# Design review: a nanobody against a DUF1934 domain-containing protein

## The target and its site

The target is a DUF1934 domain-containing protein from Bacillota, and the sequence below may be one domain of it. The binder is a nanobody, a single antibody domain that makes most of its contacts through three loops, CDR1, CDR2 and CDR3. Every structure described here is a computed model, and every outcome is a prediction scored from such models, not a measurement.

Target sequence: MLMISGDSMKKHIVVKQKHLYTGERNLMFEGKAFFSNTDGCIRLSYTEGHSDTQVSVEAGEDELRITRDGEIITRLSFRHQLETTGSLLSEFGTIDIGVFTHKYIKKENIIAIEYDILSGGEVTDGYRILWIIKEEQA

Starting nanobody: EVQLVESGGGLVQAGESLRLSCAASGSISRYLRVGWYRQPPGKQREGVAAIILNPFIKYAESVKGRFAISKANAKNTVYLQMNSLRPEDTAVYYCKVLNFIGKYWGQGTQVTVSS

Predicted structure:
């Protein structure tokens, strides 16, 4: 199978999380990620070392999609001001979850989402995730 | 770092109940999954019950209706209520936390169910 896209490269990124209702902040990842930007769709791929989770992010104009492939396989999508349905797959089975996206911001070096997790139409948690894509050394 | 300490194991007769506790220490962020796993004698570790992305709860088929997982946020503690115990529930029981930073295991607590 041929390698996809010849413009893939590694960039240093920082991924931060904030819990919307407690204010807790966490550094989710810092390090090198595979990066591409084709026709305004930014793609990031990296491994979270502590969990051995492969993370894939596709940030398009109107939708961001995340796949986290580890002990739990998570597929979520985010659309500004809309509700979407995601899934969690584990050895215990599959859970469908609701996601309401308050904000989706995509700029050249910054991607951000702010969202709620829903169960039965009720907010159960909320997060802001920020991907900071560092410029190459001058 | 998160440290996890299980307690509440012991020797019981079939049909009796036990309640396991898993106390977390240190700095804790929000978790993706917190749960209980067990390793029966001579077997691989297997999942028992989990709370996944709060409030979603899942159980292994062999324990549904008998075991109940819960948590007390104010105490940073996760519980496993085990009712109607059977000899095949004999195992070392482990608590595990998965968050965005890493995975953390407890040291285990022995549960032995005699006939």
């Amino acid at each position: 199978m041929l390698m996809i896209s010849g413009d893939s490269m590694k960039k240093h990124i920082v991924v931060k999380q904030k819990h919307l209702y407690t204010g807790e902040r966490n550094l989710m990842f810092e390090g090198k990620a595979f990066f591409s930007n084709t026709d305004g769709c930014i793609r990031l791929s990296y491994t979270e070392g502590h969990s051995d989770t492969q993370v894939s992010v596709e940030a398009g104009e109107d939708e961001l999609r995340i796949t986290r492939d580890g002990e739990i396989i998570t597929r979520l999508s985010f659309r500004h001001q809309l509700e979407t349905t995601g899934s969690l797959l584990s050895e215990f089975g599959t859970i469908d979850i609701g996601v309401f996206t308050h904000k989706y911001i995509k700029k050249e070096n910054i991607i951000a989402i702010e969202y709620d997790i829903l169960s039965g139409g009720e907010v159960t948690d909320g997060y802001r995730i920020l991907w900071i894509i560092k410029e190459e050394q001058a | 770092e998160v440290q996890l300490v299980e307690s509440g194991g012991g020797l019981v007769q079939a049909g009796e109940s036990l309640r396991l506790s898993c106390a977390a220490s240190g700095s804790i962020s929000r978790y993706l999954r917190v749960g209980w796993y067990r390793q029966p004698p001579g077997k691989q570790r297997e999942g028992v019950a989990a709370i996944i992305l709060n409030p979603f709860i899942k159980y292994a088929e062999s324990v549904k209706g008998r075991f109940a997982i819960s948590k007390a946020n104010a105490k940073n503690t996760v519980y496993l209520q085990m009712n109607s115990l059977r000899p095949e529930d004999t195992a070392v029981y482990y608590c595990k936390v998965l968050n965005f930073i890493g995975k953390y295991w407890g040291q285990g607590t022995q549960v032995t169910v005699s006939s």

Both chains are numbered straight along these sequences, so the nanobody's numbers follow no antibody scheme.

The site combines a greasy strand surface with charged edges. In the starting model, the binder's CDR2 lay over the target's Leu88, Phe92, Ile95, Ile97 and Ser119, with Phe56 reaching furthest among the strands. The binder's Arg33 and Lys96 paired with the target's acidic Glu71, and Arg33 also paired with Glu91. Phe100 in CDR3 packed against the target's Met28 and Arg68.

## CDR1 and the rim of CDR2

The first step was a single replacement in CDR1, L32R. Leu32 had only grazed the target's Arg68 and Ile72. Per the model, L32R probably impaired recognition of the target, so the starting design remained the current lead. The new arginine had no reliably modelled position. One likely reason is that it brought a second positive charge close to the target's Arg68.

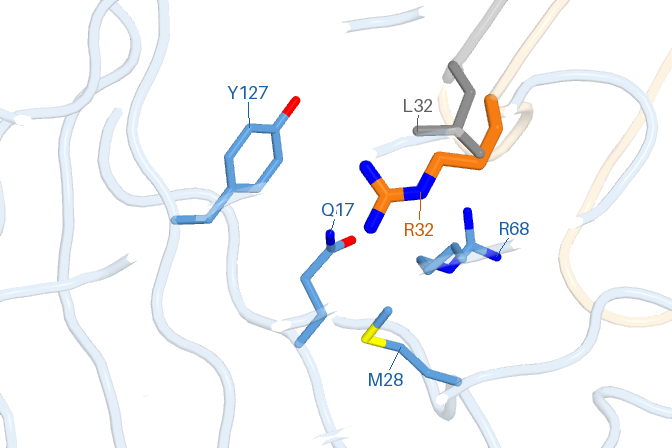
L32R, with the old side chain in gray, the new one in orange and the target's Gln17, Met28, Arg68 and Tyr127 in blue. Throughout, dashed lines are the polar contacts of just the one model drawn; the description keeps to bonds found in a majority of the models.

The next step paired K58Q, at the edge of CDR2, with I101L in CDR3. Lys58 had packed against the target's Phe92 and Ile95, while Ile101 lightly touched His50. Against the target, the K58Q and I101L variant was predicted to perform better than the running best, and it became the current lead. Gln58 kept both packing contacts, and its side chain added hydrogen bonds to Ser90 and to the backbone of Gly93. Leu101 still made only light contact, now with His50 and Ser51. A neutral, polar glutamine may suit this mixed surface, but the two replacements were not separated.

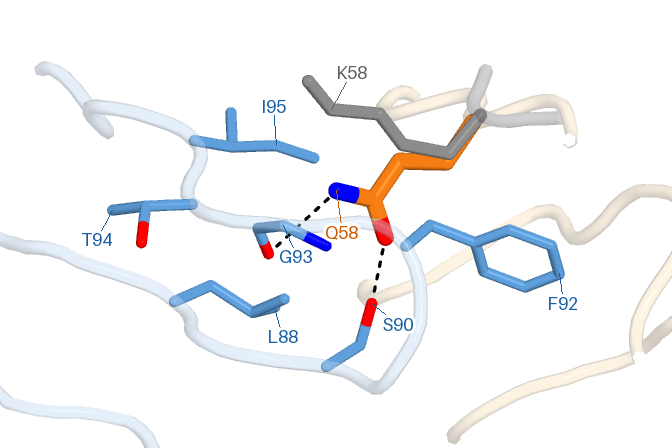
K58Q beside the target's Leu88, Ser90, Phe92, Gly93, Thr94 and Ile95.

R30Y in CDR1 and A50K in CDR2 followed. Arg30 had brushed the target's Glu24 and Asn26, and Ala50 had packed on Phe92. Incorporating the pair was predicted not to alter affinity noticeably, and the lead stayed as it was. Tyr30 packed on His19 and Glu24, while Lys50 formed a salt bridge with Glu91 and kept its contact with Phe92. In the same model, the binder's Arg33 lost its salt bridges to Glu71 and Glu91, and Tyr37 lost its hydrogen bond to Glu91. The new charge pairing may simply have offset the old.

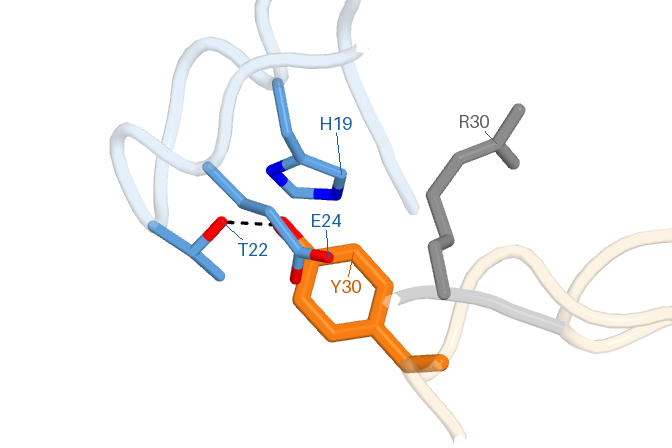
R30Y near the target's His19, Thr22 and Glu24, with the old binder laid onto the new pose.

## The tip of CDR2 and the charged centre

The next step joined P55F and F56L in CDR2 with L98A in CDR3. Pro55 had packed on the target's Thr124, Phe56 on Ile95, Ile97 and Ile117, and Leu98 had lightly touched Ser51 and Glu71. Under these replacements, the interface was predicted to become much weaker, and they were dropped. None of the three new side chains had a dependable modelled position, so the contacts cannot explain the drop or divide the blame.

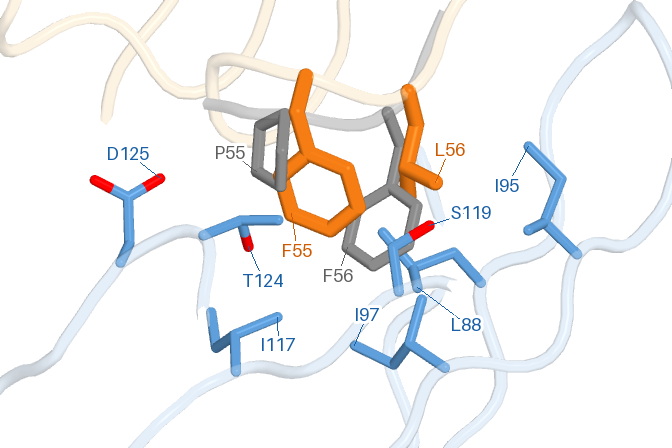
P55F and F56L near the target's Leu88, Ile95, Ile97, Ile117, Ser119, Thr124 and Asp125.

R33Q, P55V and F100Y were then tried together. Arg33 had held salt bridges to the target's Glu71 and Glu91 and packed on Ile72; Pro55 had packed on Thr124, and Phe100 on Met28 and Glu48. With all three in place, predicted binding rose, and they were carried forward. Gln33 kept only the Ile72 contact, Val55 still packed on Thr124, and Tyr100 packed on Asn26 and Met28. The binder's Ile52 also gained contact with Ile72. Two salt bridges had gone, so the contact list does not explain the gain.

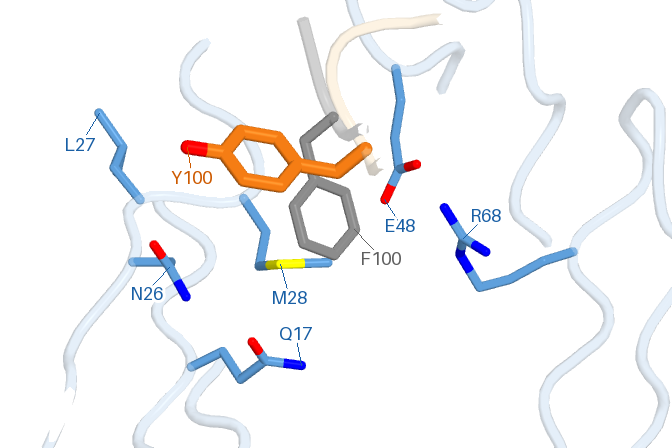
F100Y among the target's Gln17, Asn26, Leu27, Met28, Glu48 and Arg68.

The following step returned to the tip of CDR2 with L53H and F56L. Leu53 had packed on the target's Leu88 and Ile97, and Phe56 on Ile95, Ile97 and Ser119. Per the model, this pair probably impaired recognition of the target severely, and the lead was kept. His53 packed only on Ile117, and Leu56 only on Ile95. A likely reason is the loss of hydrophobic cover over the strands, though the pair leaves each residue's share unknown.

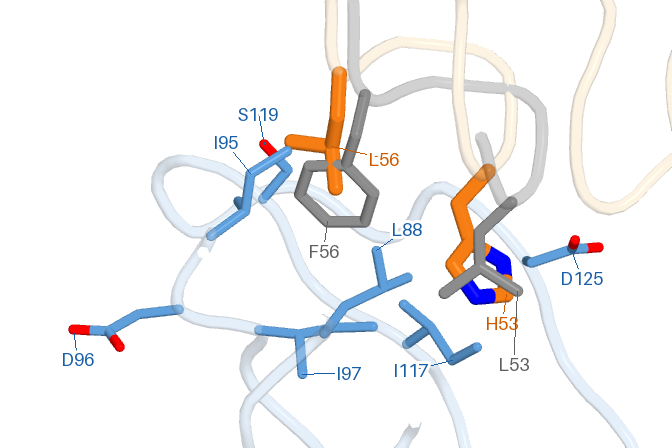
L53H and F56L near the target's Leu88, Ile95, Asp96, Ile97, Ile117, Ser119 and Asp125.

## The base of CDR2 and the arm of CDR3

I52F in CDR2 came next, with Y100N and G102H in CDR3. Ile52 had packed on the target's Ile72, Leu88 and Ile95, Tyr100 on Asn26 and Met28, and Gly102 had grazed Ser51. Against the target, this triple variant was predicted to perform better than the running best, and it became the current lead. Phe52 kept all three earlier contacts and added Ser90 and Phe92. Asn100 made a hydrogen bond to Ser51 through its own backbone, and His102 packed on His50. Gln58 lost its hydrogen bonds to Ser90 and Gly93, while the backbone of the binder's Gly47 gained one to Glu91. The larger aromatic ring at position 52 may have helped by covering more greasy surface, but its effect was not isolated.

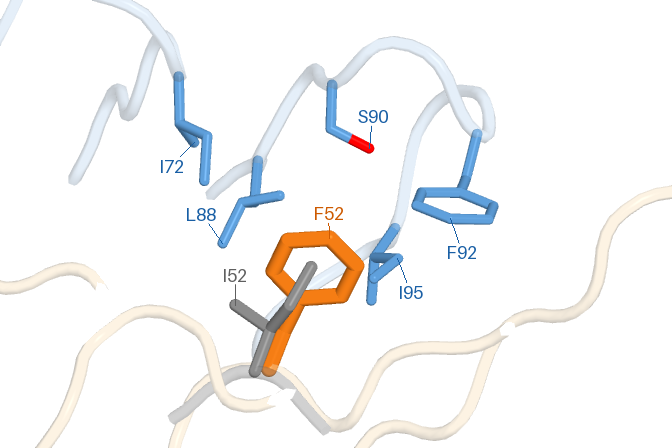
I52F against the target's Ile72, Leu88, Ser90, Phe92 and Ile95.

Position 100 was then changed alone, with N100S. Asn100 had touched the target's Ser51 through a backbone hydrogen bond. Incorporating N100S was predicted to leave affinity about the same, and the lead kept its asparagine. Ser100 made the same backbone contact, which plausibly explains why the side chain mattered little.

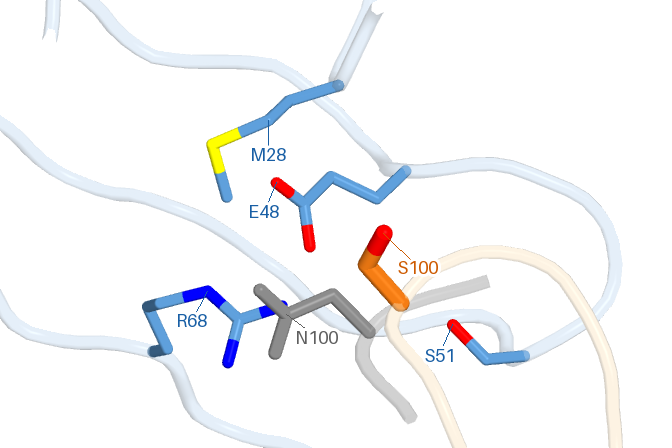
N100S near the target's Met28, Glu48, Ser51 and Arg68.

L32I, another single replacement, revisited CDR1. Leu32 now packed on the target's Ile72. Under L32I, the interface was predicted to become neither noticeably stronger nor weaker, and the lead was unchanged. Ile32 touched Ile72 more lightly. The two side chains are similar in size and equally greasy, which may be why little shifted.

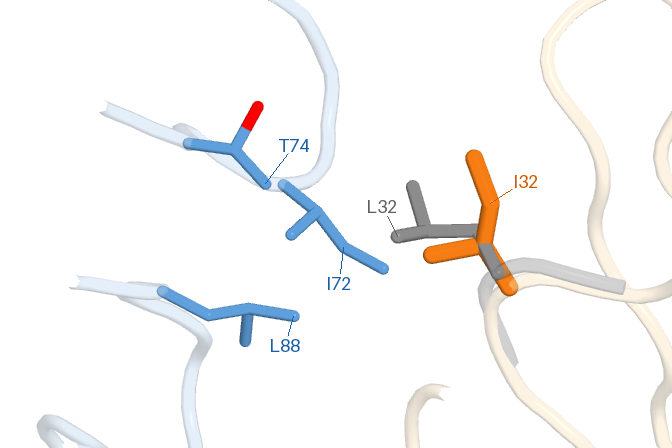
L32I beside the target's Ile72, Thr74 and Leu88.

The next step combined F56V in CDR2 with K96H and L101P in CDR3. Phe56 had packed on the target's Ile95, Ile97 and Ser119, Lys96 had formed a salt bridge with Glu71, and Leu101 had shared a backbone-to-backbone hydrogen bond with Ser51. With these in place, predicted binding fell sharply, and none was kept. Val56 held only Ile95, His96 kept a hydrogen bond and packing on Glu71, and Pro101 packed on Met28 and Glu48 but lost the Ser51 bond. The smaller side chain at 56 probably left greasy surface uncovered, although the other two changes could also have contributed.

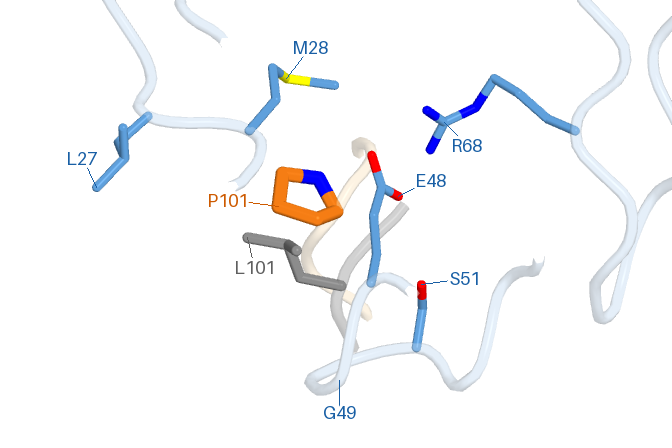
L101P near the target's Leu27, Met28, Glu48, Gly49, Ser51 and Arg68.

N100Q followed on its own. As before, Asn100 had reached the target's Ser51 only through its backbone. Per the model, N100Q probably left recognition of the target about as it was, and it was not adopted. Gln100 gained a hydrogen bond to Gln17, packing on Met28 and Arg68, and a backbone hydrogen bond to Arg68. The contacts do not show why these additions brought no clear benefit.

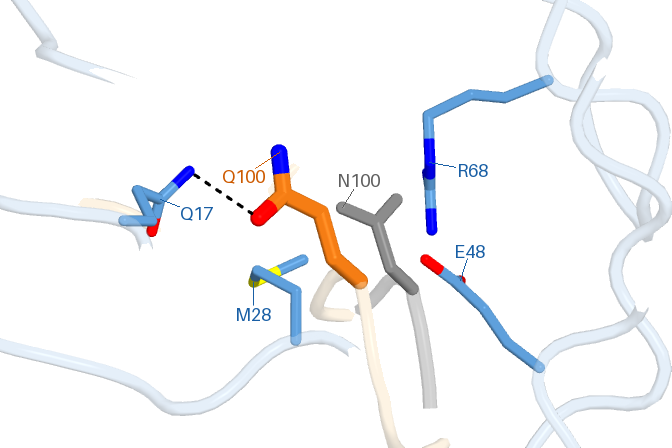
N100Q beside the target's Gln17, Met28, Glu48 and Arg68.

## Where CDR1 and CDR2 meet the strands

L32Y and Q58V were tried together. Leu32 had packed on the target's Ile72, and Gln58 on Phe92 and Ile95. Against the target, the paired variant was predicted to perform worse than the running best, and the lead stood. Both new side chains kept those contacts, and the binder's Asn54 gained a hydrogen bond to Asp125. Nearby, though, Arg30 lost His19, while Gln33 and Leu98 both lost Ile72. The bulkier tyrosine may have disturbed its neighbours, but the pairing leaves that open.

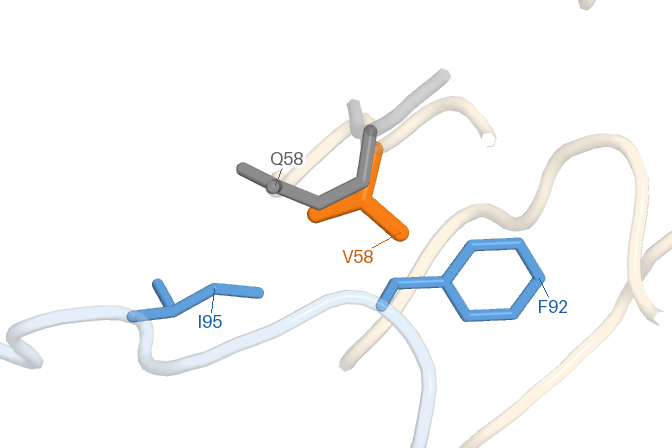
Q58V against the target's Phe92 and Ile95.

The next combination was L32F, A50S and K96H. Leu32 had packed on the target's Ile72, Ala50 on Phe92, and Lys96 had formed its salt bridge with Glu71. Incorporating all three was predicted to reduce affinity, and they were set aside. Phe32 and Ser50 kept their predecessors' contacts, but His96 had only a hydrogen bond to Glu71. Arg30 and Gln33 again lost His19 and Ile72. Histidine usually carries less positive charge than lysine, so weaker pairing with Glu71 is a plausible, unisolated cause.

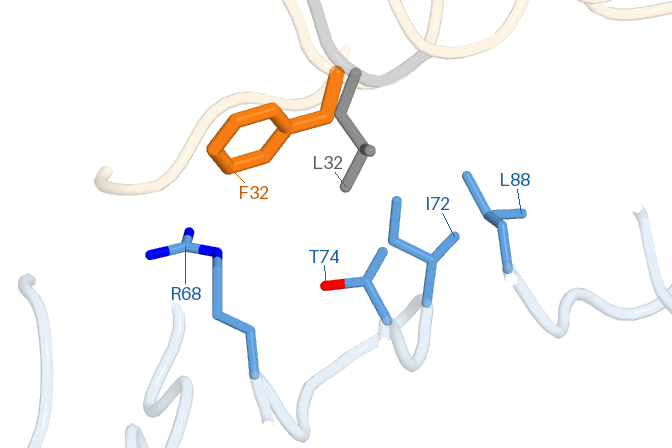
L32F near the target's Arg68, Ile72, Thr74 and Leu88.

L53Y was then tested alone in CDR2. Leu53 had packed on the target's Leu88 and Ile97. Under L53Y, the interface was predicted to become stronger, and the replacement was carried forward. Tyr53 kept both contacts, added packing on Ile117, Asp125 and Tyr127, and made a backbone hydrogen bond to Thr124. A larger aromatic side chain that also tolerates polar neighbours seems well suited to this patch.

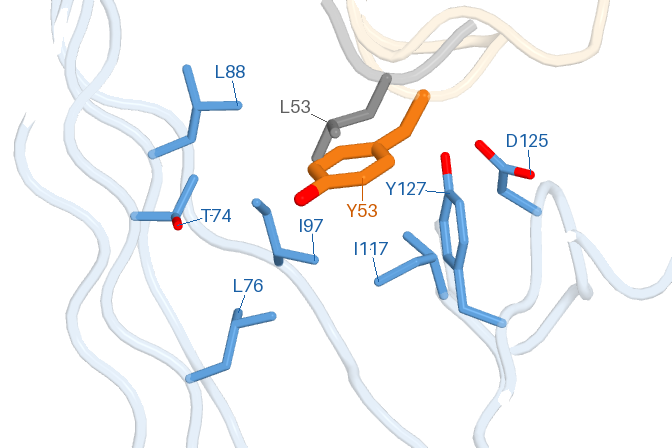
L53Y among the target's Thr74, Leu76, Leu88, Ile97, Ile117, Asp125 and Tyr127.

S29L and R30K in CDR1 were joined by N54Q in CDR2. Ser29 had made a backbone hydrogen bond to the target's His19, and Arg30 had packed on and formed a salt bridge with Glu24. Asn54's side chain had bonded to Asp125 and to the backbone of Thr124. With the three in place, predicted binding rose, and they joined the current lead. Lys30 kept both contacts with Glu24, Leu29 only skimmed His19 and Thr22, and Gln54 packed on Asp125. With hydrogen bonds lost and little gained, the contacts do not account for the improvement.

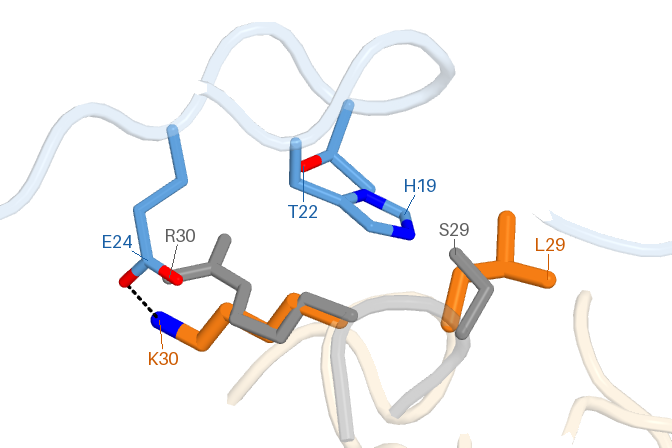
S29L and R30K near the target's His19, Thr22 and Glu24.

## The CDR3 arm and the outer loops

N99G, L101G and H102Q changed three CDR3 positions at once. Asn99 had faintly touched the target's Glu24, Leu101 had packed on Asn26 and Met28, and His102 had no steady contact. Per the model, the trio probably impaired recognition of the target, and the lead was retained. Gly101 only skimmed Glu48, His50 and Ser51, while Gly99 and Gln102 had no steady contact. Elsewhere, Lys30 lost its salt bridge to Glu24, and Tyr53 lost Thr124 and Asp125. Glycine has no side chain to replace leucine's packing, which may be part of the cause.

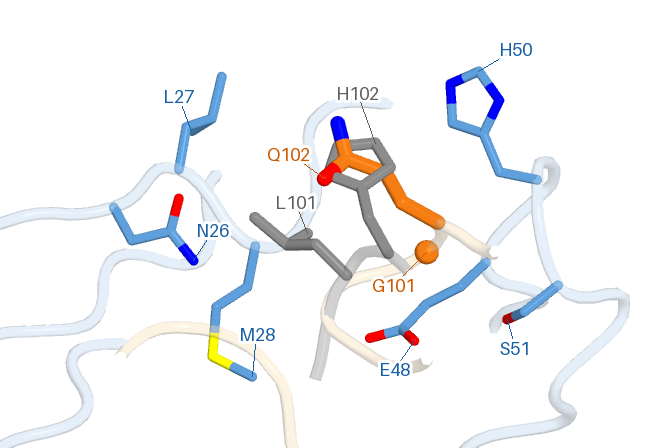
L101G and H102Q near the target's Asn26, Leu27, Met28, Glu48, His50 and Ser51.

S27N, L29G and Y53S came together. Ser27 had grazed the target's Thr22, and Leu29 had grazed His19 and Thr22. Tyr53 had packed on Leu88, Ile97, Ile117, Asp125 and Tyr127, with its backbone bonded to Thr124. Against the target, this variant was predicted to perform far worse than the running best, and it was rejected. Asn27 and Gly29 had no steady contact, and Ser53 only brushed Thr124 and Asp125. Small, polar serine cannot cover the greasy patch that tyrosine had filled, the likeliest reason within an unseparated trio.

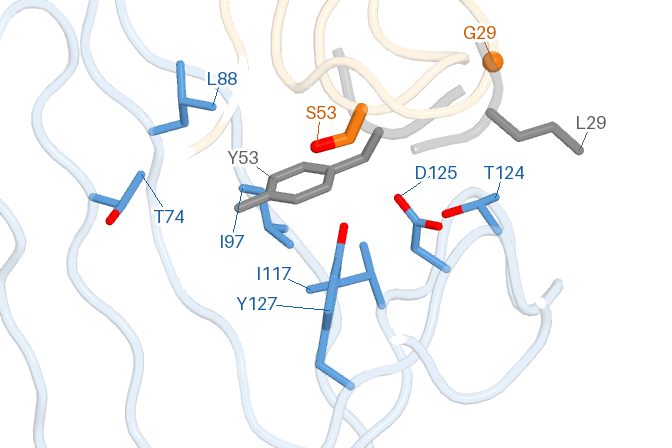
L29G and Y53S, with the target's Thr74, Leu88, Ile97, Ile117, Thr124, Asp125 and Tyr127.

## The best design

The best design overall was the lead that took in S29L, R30K and N54Q. It was predicted to bind far better than the starting nanobody, through a confidently modelled interface.

Best nanobody: EVQLVESGGGLVQAGESLRLSCAASGSILKYLQVGWYRQPPGKQREGVAAIFYQVFIQYAESVKGRFAISKANAKNTVYLQMNSLRPEDTAVYYCKVLNNLHKYWGQGTQVTVSS

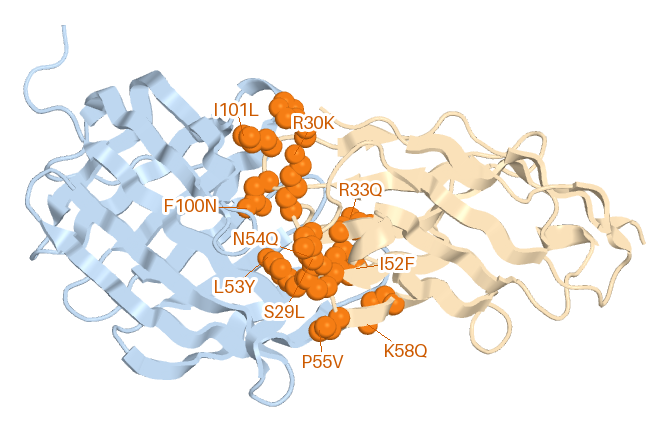
The whole final complex, with the target in pale blue, the binder in pale orange and the side chains that differ from the start as orange spheres.

## What this target wants from a binder

The predictions favor a CDR2 that covers the target's strands with large, greasy side chains. Position 53 has the clearest support: tyrosine improved on leucine when changed alone, while histidine and serine appeared only in combinations that fell badly. Phenylalanine at 56 is worth keeping, since every set that shrank it was predicted to be far worse, though it never changed alone. Phenylalanine at 52 looks favorable on its contacts, but it arrived with other replacements.

Around that core, the predictions favor matching the target's acids. Lysine at 96 pairs with Glu71, and both sets that put histidine there lost ground. Lysine at 30 pairs with Glu24. Not every salt bridge seems essential, because the set that removed Arg33 still improved. Glutamine at 58 is a reasonable choice beside Phe92 and Ile95, though its own effect was never isolated.

At 32, a mid-sized greasy residue looks safest: leucine and isoleucine were about equal, arginine alone was worse, and the larger aromatics appeared only in weaker sets. Leucine at 101 is best left in place, since proline and glycine both came in losing combinations. Position 100 is forgiving, with asparagine, serine and glutamine predicted to be about equal. What the predictions most advise against is adding positive charge near Arg68 or trimming the side chains that cover the strands.